Nanobody design against TsaE

The target is the bacterial tRNA threonylcarbamoyladenosine biosynthesis protein TsaE.

Target sequence: MKKELRLQEIQKIQLNLQKPCLVFLYGDLGAGKTTLSQSIINNQLSGKVSVTSPTYVYYNRYEDIYHFDLYRIRDYDEFVSIGGEEILDNNDGIILIEWPELLEKYYTPDIKIILSKTQDNLKREIEIESIIPQNHCFG

Starting nanobody, numbered sequentially along the chain: DVQLVESGGGLVQPGGSLRLSCAASESFSYFRQMAWYRQGPGEQRELVAVIYRDDSTVYADSVKGRFTISRDNAKNMVYLLMSNLRPEDTAVYYCNRRNRNPWGQGTQVTVSS

Modelled complex:
Amino acid sequence: MKKELRLQEIQKIQLNLQKPCLVFLYGDLGAGKTTLSQSIINNQLSGKVSVTSPTYVYYNRYEDIYHFDLYRIRDYDEFVSIGGEEILDNNDGIILIEWPELLEKYYTPDIKIILSKTQDNLKREIEIESIIPQNHCFG
Amino acid sequence: DVQLVESGGGLVQPGGSLRLSCAASESFSYFRQMAWYRQGPGEQRELVAVIYRDDSTVYADSVKGRFTISRDNAKNMVYLLMSNLRPEDTAVYYCNRRNRNPWGQGTQVTVSS
Repeated sequence: MKKELRLQEIQKIQLNLQKPCLVFLYGDLGAGKTTLSQSIINNQLSGKVSVTSPTYVYYNRYEDIYHFDLYRIRDYDEFVSIGGEEILDNNDGIILIEWPELLEKYYTPDIKIILSKTQDNLKREIEIESIIPQNHCFG
Repeated sequence: DVQLVESGGGLVQPGGSLRLSCAASESFSYFRQMAWYRQGPGEQRELVAVIYRDDSTVYADSVKGRFTISRDNAKNMVYLLMSNLRPEDTAVYYCNRRNRNPWGQGTQVTVSS
């Protein structure tokens, strides 16, 4: 799926994620990755939690959802040292990874999301790719 | 790194059965979940079946009722019993502990008359 959206419309995107799900979010600084991640978390949890950026703490947890930002992680060994490998290998919920490039050698995501800036500063292009199509039933 | 070796594929007629095996270099009981995937010619790799640590299972709709995932922790094996095979089940089949690289070489299943 490929779409052009206004920044405020990113907050309204609804994704039908089937658990467990690993999501890689790509895009440059200011492309809207954190806004989209917050929207996904809020939708999954019906707005029950205050969602904050994990850039300086590497990840936050909201029930069975993990939200990583790997911008400041240098390499895979550092990802392991913060407990990231254990979290990903034991995922029974949703894991959202901003700046996932260092993980590409080690993990295949279920979904890739690519956010790009456009000529209009108020708009973004979003591309959502299902890499491993899933048809999970919960229950 | 955990190494996974798939086996048991082959040529089978429509309606036939095969059992695929997945051997791991480390115990499966250590991991919460294992899965089978498949990739047909020119297709994306798709999830076929998952077995969780508590032995609950999930199947793709296209194989539900025909395929059974199971494991034997004593032998460090995961299996996929495929029954009533159809030409559209033709693919390379892979096992994996969900989302983890590297993937094995897979085992080819070909369903043709």

All structures and binding effects here are computed predictions, not measurements.

Step 1. R97Y/R98T/N99R alters the binder's CDR3 loop. R97 grazes target D89, R98 contacts target P20 and forms a salt bridge with D110, and N99 rests against target L22 while hydrogen bonding to T108 and D110. How do these swaps look for binding? Result: Poor; predicted binding deteriorates, and the starting design remains the running best. The variant has no reliable placement on the target. A long arginine may fit badly where asparagine made close polar contacts, but the swaps cannot be judged separately.

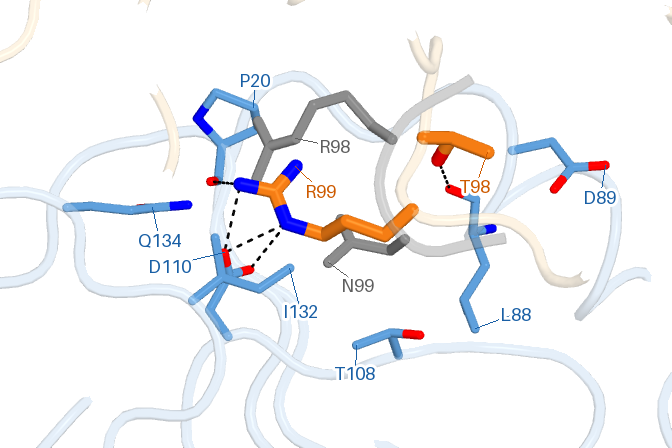
N99R and R98T near target P20, T108 and D110, with old side chains gray, new ones orange and target residues blue. In every panel, a dashed line is a polar contact in that particular model; a bond that most other predictions lack is treated as absent in the text.

Step 2. R98Y/N99T/N101Q changes binder R98 and N99, both partners of target D110, along with N101. That asparagine lies along target K105, Y106 and Y107, hydrogen bonding to the backbone from E104 to Y107 and to T108. What is the effect on affinity? Result: Predicted affinity decreases, and the swaps are dropped. The new contacts are uncertain. Glutamine keeps the amide, but its extra length could put it out of register with the target backbone.

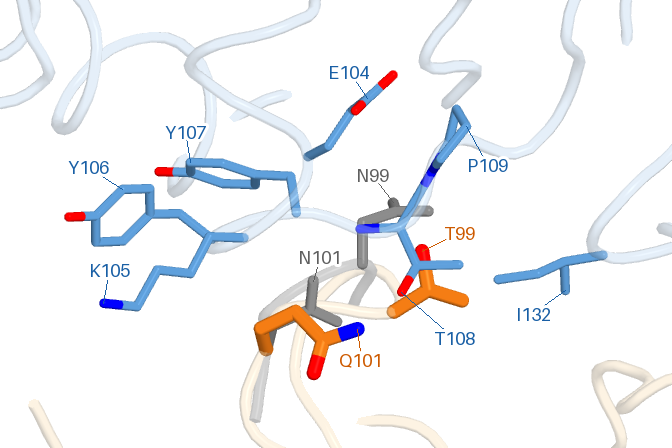
N99T and N101Q, laid onto the earlier pose, beside target residues E104 to P109.

Step 3. R32K/R98L/N99R/R100T replaces binder R32, which leans on target N90, and much of CDR3. There, R100 forms salt bridges with target E85 and D89, hydrogen bonds to Y76 and lies against Y107. Does this strengthen, weaken or preserve binding? Result: It weakens greatly, by this prediction, and the running best stands. No dependable pose emerges. Threonine has neither the reach nor the charge to engage the acidic patch, a plausible part of the loss.

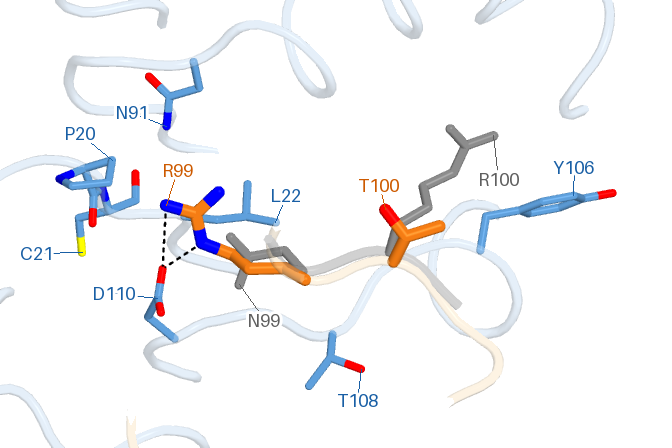
N99R and R100T with target L22, Y106, T108 and D110.

Step 4. R32K/Q33D/N99T changes the binder's CDR1, where R32 meets target N90 and Q33 hydrogen bonds to the backbone of target N91. It also replaces binder N99, a partner of target T108. How does binding look? Result: Very poor; modelled binding deteriorates sharply, so nothing is kept. The pose is unresolved. Aspartate may be unwelcome near acidic target D89 and D92, and branched threonine may substitute badly for asparagine.

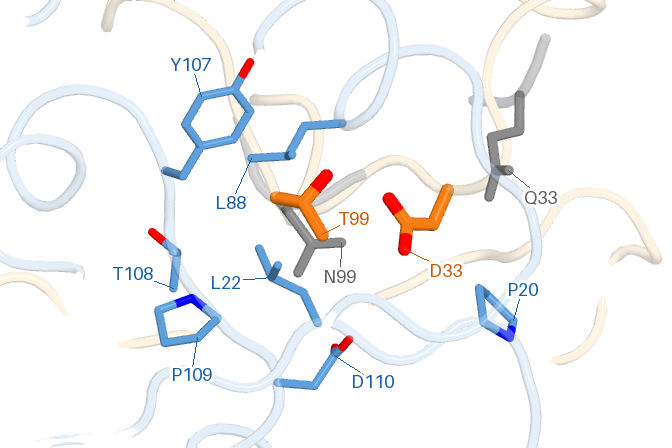
N99T and Q33D with target L22, L88, T108 and D110.

Step 5. R98K/N99T/R100N/N101E rewrites the binder segment that touches target P20, D110, E85, D89 and residues E104 to T108. What happens to affinity? Result: Computed affinity falls steeply, and the start stays in place. Without a trustworthy pose, chemistry offers only a suggestion: removing a positive charge and adding a negative one is unlikely to suit a surface bearing several carboxylates.

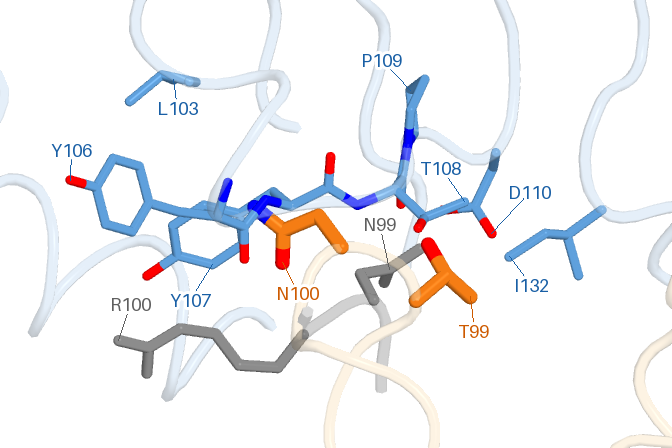
R100N and N99T, overlaid on the earlier pose, near target Y107, T108 and D110.

Step 6. Y59F/R100L/N101D alters binder Y59, which has no lasting target contact, R100, which pairs with target E85 and D89, and N101, which follows the target backbone. Is binding strengthened, weakened or preserved? Result: Much weakened, by this estimate, and the swaps are discarded. The binder's position is uncertain. Leucine cannot form salt bridges, and aspartate lacks the amide that lets asparagine donate hydrogen bonds to backbone carbonyls. Either could matter.

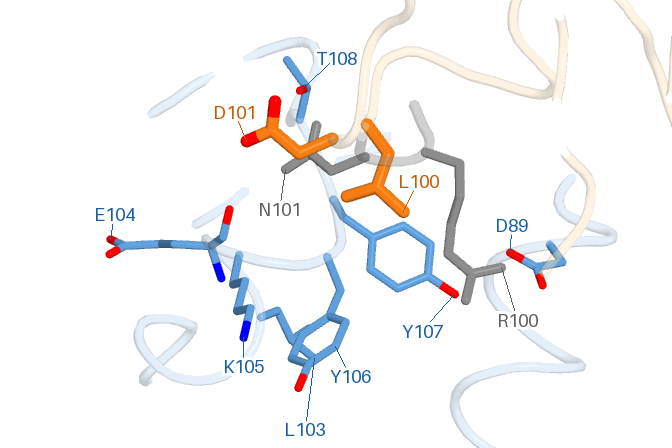
R100L and N101D, placed on the earlier pose, with target D89 and E104 to T108.

Step 7. R32S/Y52L/N99H/R100N changes binder R32, beside target N90, and Y52, which brushes target P20. It also replaces binder N99 and R100, partners of target D110 and E85 respectively. What is the outlook for binding? Result: Predicted binding is far poorer, leaving the running best unchanged. New contacts cannot be assigned. Histidine and asparagine are both polar, so polarity alone may be insufficient at these CDR3 positions.

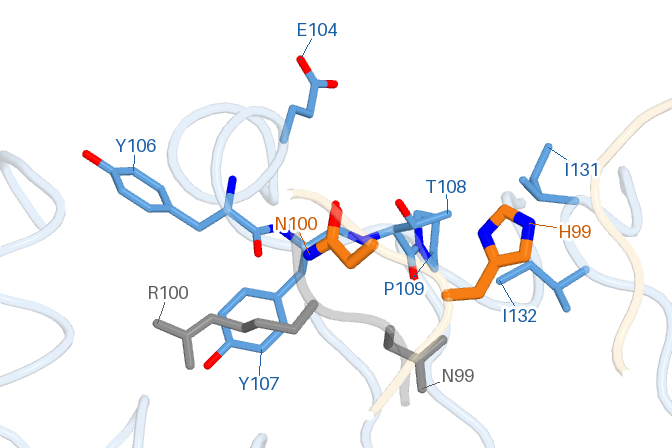
N99H and R100N, superimposed on the earlier pose, near target Y106, Y107, T108 and I132.

Step 8. Y59Q/R97Q/N99H/R100T replaces the binder's noncontacting Y59, its N99 beside target T108, and the arginines R97 and R100 near target D89. How does affinity respond? Result: Expected affinity decreases greatly, and the variant is set aside. It finds no convincing pose. Stripping positive charge from the loop plausibly reduces attraction to the acidic patch, although the histidine could also contribute.

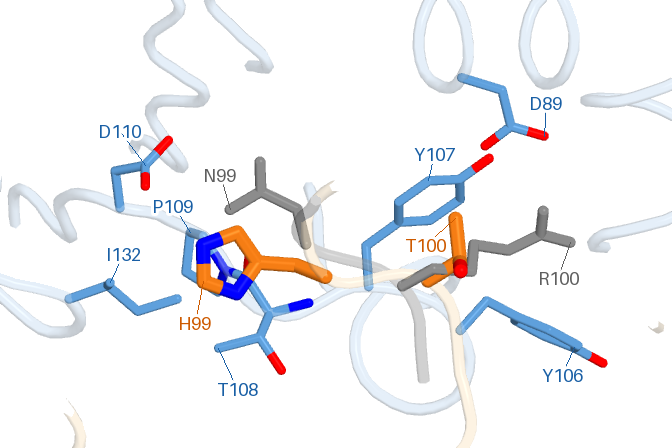
N99H and R100T, laid onto the earlier pose, with target D89, T108 and D110.

Step 9. Y52T/R97Y/R100F/N101Y shortens binder Y52, at the edge of target P20, and puts aromatic rings at the CDR3 positions facing target D89, E85 and K105 to Y107. Would this strengthen, weaken or preserve binding? Result: It weakens predicted binding, and the start is retained. The geometry is unclear. Rings could in principle stack with the target's tyrosines, but here they apparently do not make up for the charged and amide groups removed.

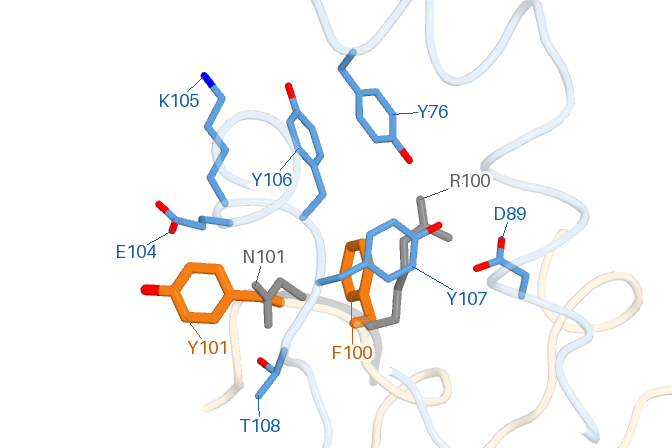
N101Y and R100F with target Y76, D89, Y106 and Y107.

Step 10. Y52R/N99I/N101V puts arginine where the binder skims target P20, and hydrophobic residues in place of the asparagines bonded to target T108 and its neighbours. How does this look for binding? Result: Very poor in the model, and nothing carries forward. The complex is not reliably placed. Isoleucine and valine side chains cannot hydrogen bond, and their branching may hinder the close approach of the two backbones.

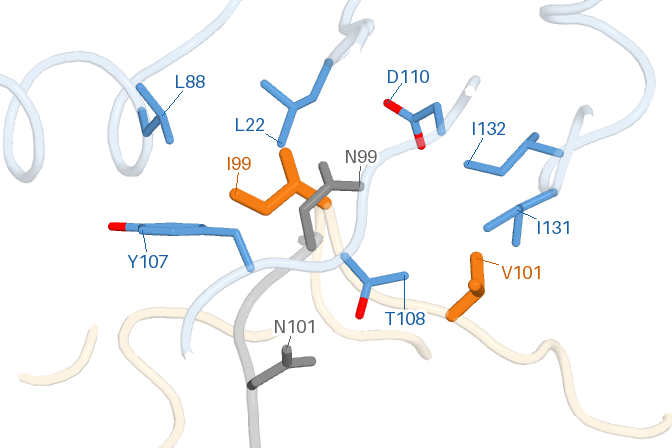
N99I and N101V with target L22, Y107, T108 and D110.

Step 11. R32H/R97P/N99S/R100I changes binder residues that respectively touch target N90, graze D89, bond to T108 and D110, and pair with E85 and D89. What is the effect on affinity? Result: Predicted affinity drops heavily, so the running best holds. No clear pose is available to explain it. Proline might distort CDR3, while serine shortens a polar side chain and isoleucine removes a charge.

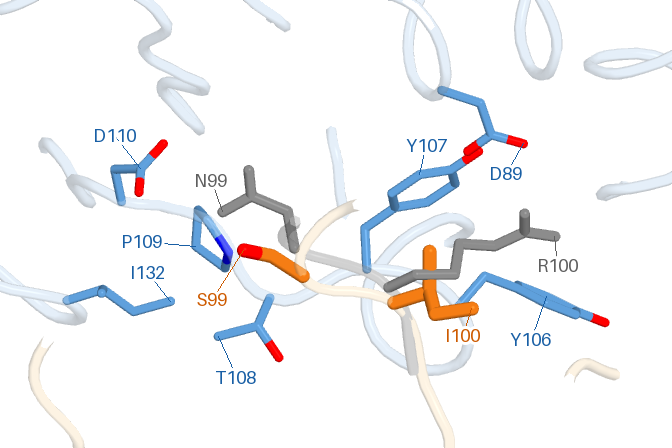
R100I and N99S, overlaid on the earlier pose, near target D89, Y107 and D110.

Step 12. R98V/R100F/N101D removes the binder arginines paired with target D110, E85 and D89, and makes N101, beside target E104 to T108, acidic. Does binding strengthen, weaken or hold? Result: It weakens severely, by this estimate, and the start remains the running best. Contacts are undetermined. R100F and N101D have each appeared in another unfavorable combination, consistent with a need for positive charge and a hydrogen bond donor at those respective positions.

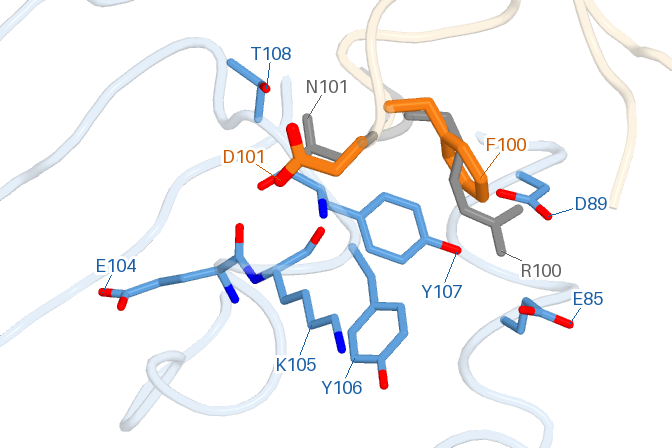
N101D and R100F, placed on the earlier pose, with target E85, D89 and E104 to T108.

Step 13. Q33R/M34L/V58N/R98F changes binder Q33, bonded to the backbone of target N91, and R98, which engages target P20 and D110. Binder M34 and V58 make no persistent contact. How does binding look? Result: Promising; predicted binding improves, and this becomes the running best. Binder R33 keeps the backbone bond and adds a salt bridge to target D92, while N58 meets target F138. Binder F98 still rests on target P20 but gives up arginine's polar contacts, so the D110 salt bridge appears dispensable here. The new charge pair and packing may explain the gain, though no swap is isolated.

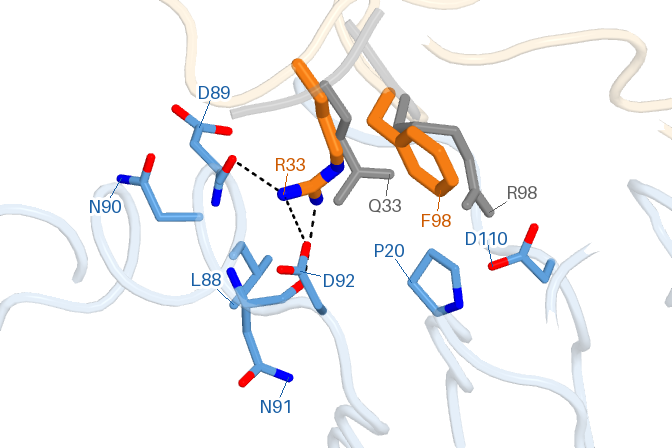
Q33R and R98F with target P20, N91, D92 and D110.

Step 14. R32N/R53S/D55G/F98E acts on the new running best, where binder R32 touches target N90 and pairs with D92. Binder R53 grazes target N90, D55 has no regular partner, and F98 covers target P20. What happens to affinity? Result: Computed affinity decreases sharply, and the step 13 design stays. The pose is uncertain. Charged glutamate seems a poor match for proline's nonpolar ring, but this step alone cannot separate it from the other swaps.

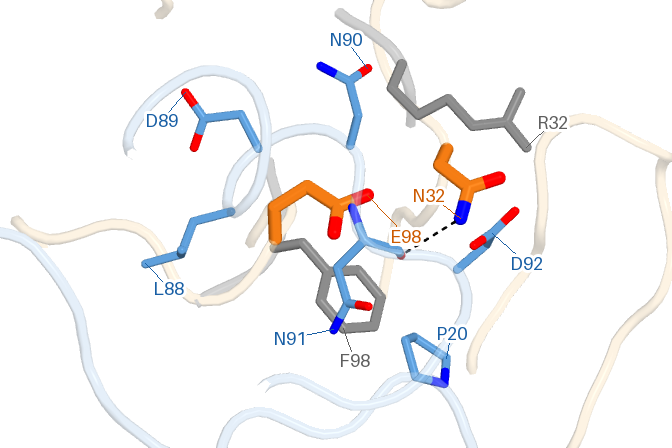
R32N and F98E with target P20, N90 and D92.

Step 15. N58S/Y59W/N101D changes binder N58, against target F138, and Y59, lightly touching target C137 and F138. Binder N101 still hydrogen bonds along target E104 to T108. Is binding strengthened, weakened or preserved? Result: Greatly weakened, by this prediction, so the swaps are dropped. No secure placement is found. N101D again accompanies a large loss, suggesting that the amide matters, although bulky tryptophan or shorter serine could share responsibility.

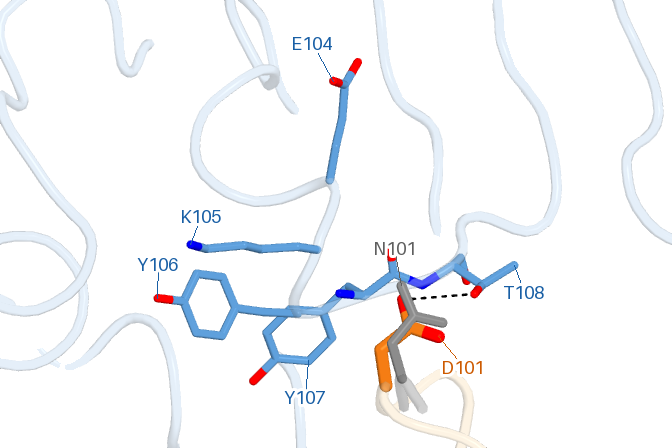
N101D beside target residues E104 to T108.

Step 16. R33Q/F98Y/R100L replaces the binder arginines paired with target D92, E85 and D89, and adds a hydroxyl to the ring over target P20. What is the outlook for binding? Result: Very poor; modelled binding deteriorates greatly, and step 13 still supplies the running best. The new contacts are unknown. Losing the positive partners of those target acids is a likely cause, and the hydroxyl's own effect cannot be told.

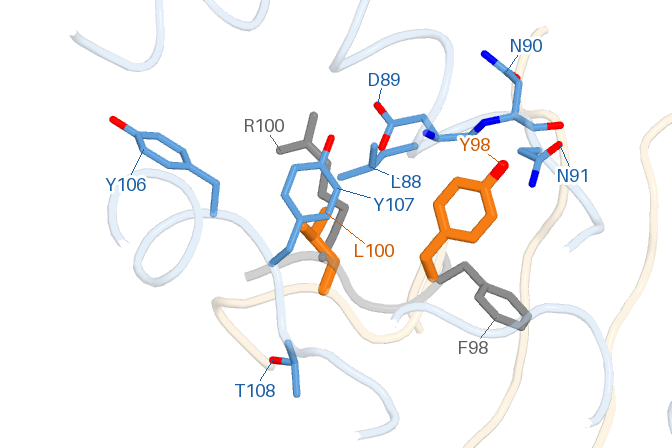
R100L and F98Y, laid onto the earlier pose, near target D89, N91 and Y107.

Step 17. F28I/Y30G/R32N removes the binder's CDR1 aromatics F28 and Y30, neither in sustained contact, and replaces R32, which engages target N90 and D92. How is affinity affected? Result: Predicted affinity increases, and all three swaps enter the running best. Binder N32 stays against target N90 and trades the salt bridge for hydrogen bonds to that residue's backbone and to D92. Binder R33 gains a bond to the backbone of target L88. The loop may settle more favorably, though the credit cannot be divided.

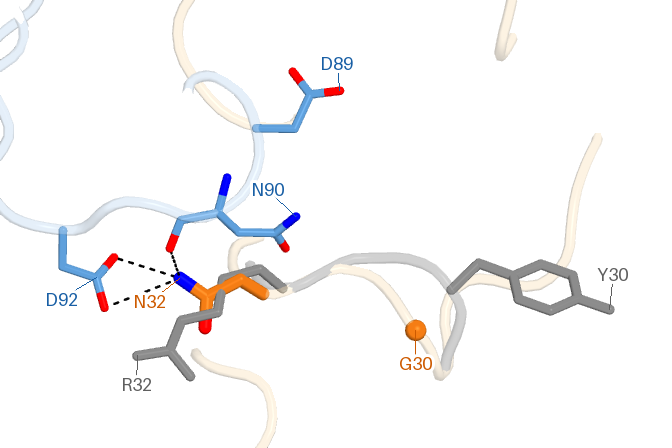
R32N and Y30G with target D89, N90 and D92.

Step 18. S29A/R53S/D55G trims binder R53, which only brushes target N90, and binder S29 and D55, which lack stable contacts. Does this strengthen, weaken or preserve binding? Result: It strengthens, by this estimate, and the swaps are kept. None of the new residues steadily touches the target. Binder Y52 now lies against target D92 and hydrogen bonds to it, and binder R33 meets target N90, while binder N32 loses its hydrogen bonds. An indirect adjustment of the loops is possible, but the contacts do not clearly explain the gain.

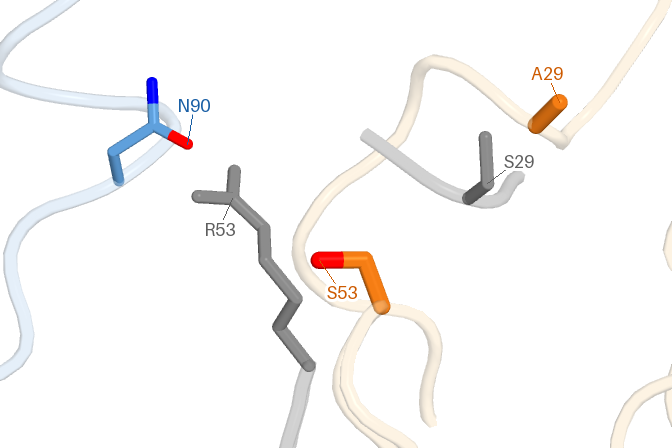
R53S and S29A with target N90.

The best design overall is that of step 18, which also carries the swaps from steps 13 and 17. It has a confidently modelled interface and is predicted to bind far better than the start.

Final sequence: DVQLVESGGGLVQPGGSLRLSCAASESIAGFNRLAWYRQGPGEQRELVAVIYSDGSTNYADSVKGRFTISRDNAKNMVYLLMSNLRPEDTAVYYCNRFNRNPWGQGTQVTVSS

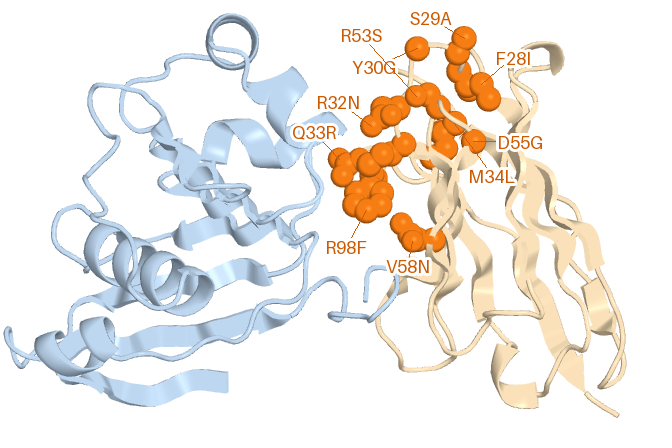
The final complex, with the target pale blue, the binder pale orange and side chains that differ from the start as orange spheres.

The predictions favor a binder that keeps N99, R100 and N101 in CDR3. The compact asparagines hydrogen bond to the target backbone from E104 to T108 and to D110, while the long, positive arginine reaches target E85 and D89 beside Y76 and Y107. Every variant that disturbs this trio fares worse, whether with hydrophobic, aromatic, charged or similar polar replacements, although none is changed alone.

Around that core, the models favor arginine at binder position 33, pairing with target D92 and bonding to the nearby backbone, supported by binder Y52 at target D92 and binder R97 at target D89. Phenylalanine at binder position 98 offers a nonpolar face to target P20 and F138. Glutamate there looks best avoided, since the other swaps of step 14 all appear in later gains, albeit in a different background.

The favored design also uses its framework and CDR2. Binder Y37, Q44 and E46 meet the target stretch from S130 to P133, binder L47, V50 and N58 gather around target F138, and binder W103 holds target T108. Overall, the predictions favor preserving the polar CDR3 core and refining the residues around it, while avoiding new acids opposite the target's carboxylates and backbone carbonyls.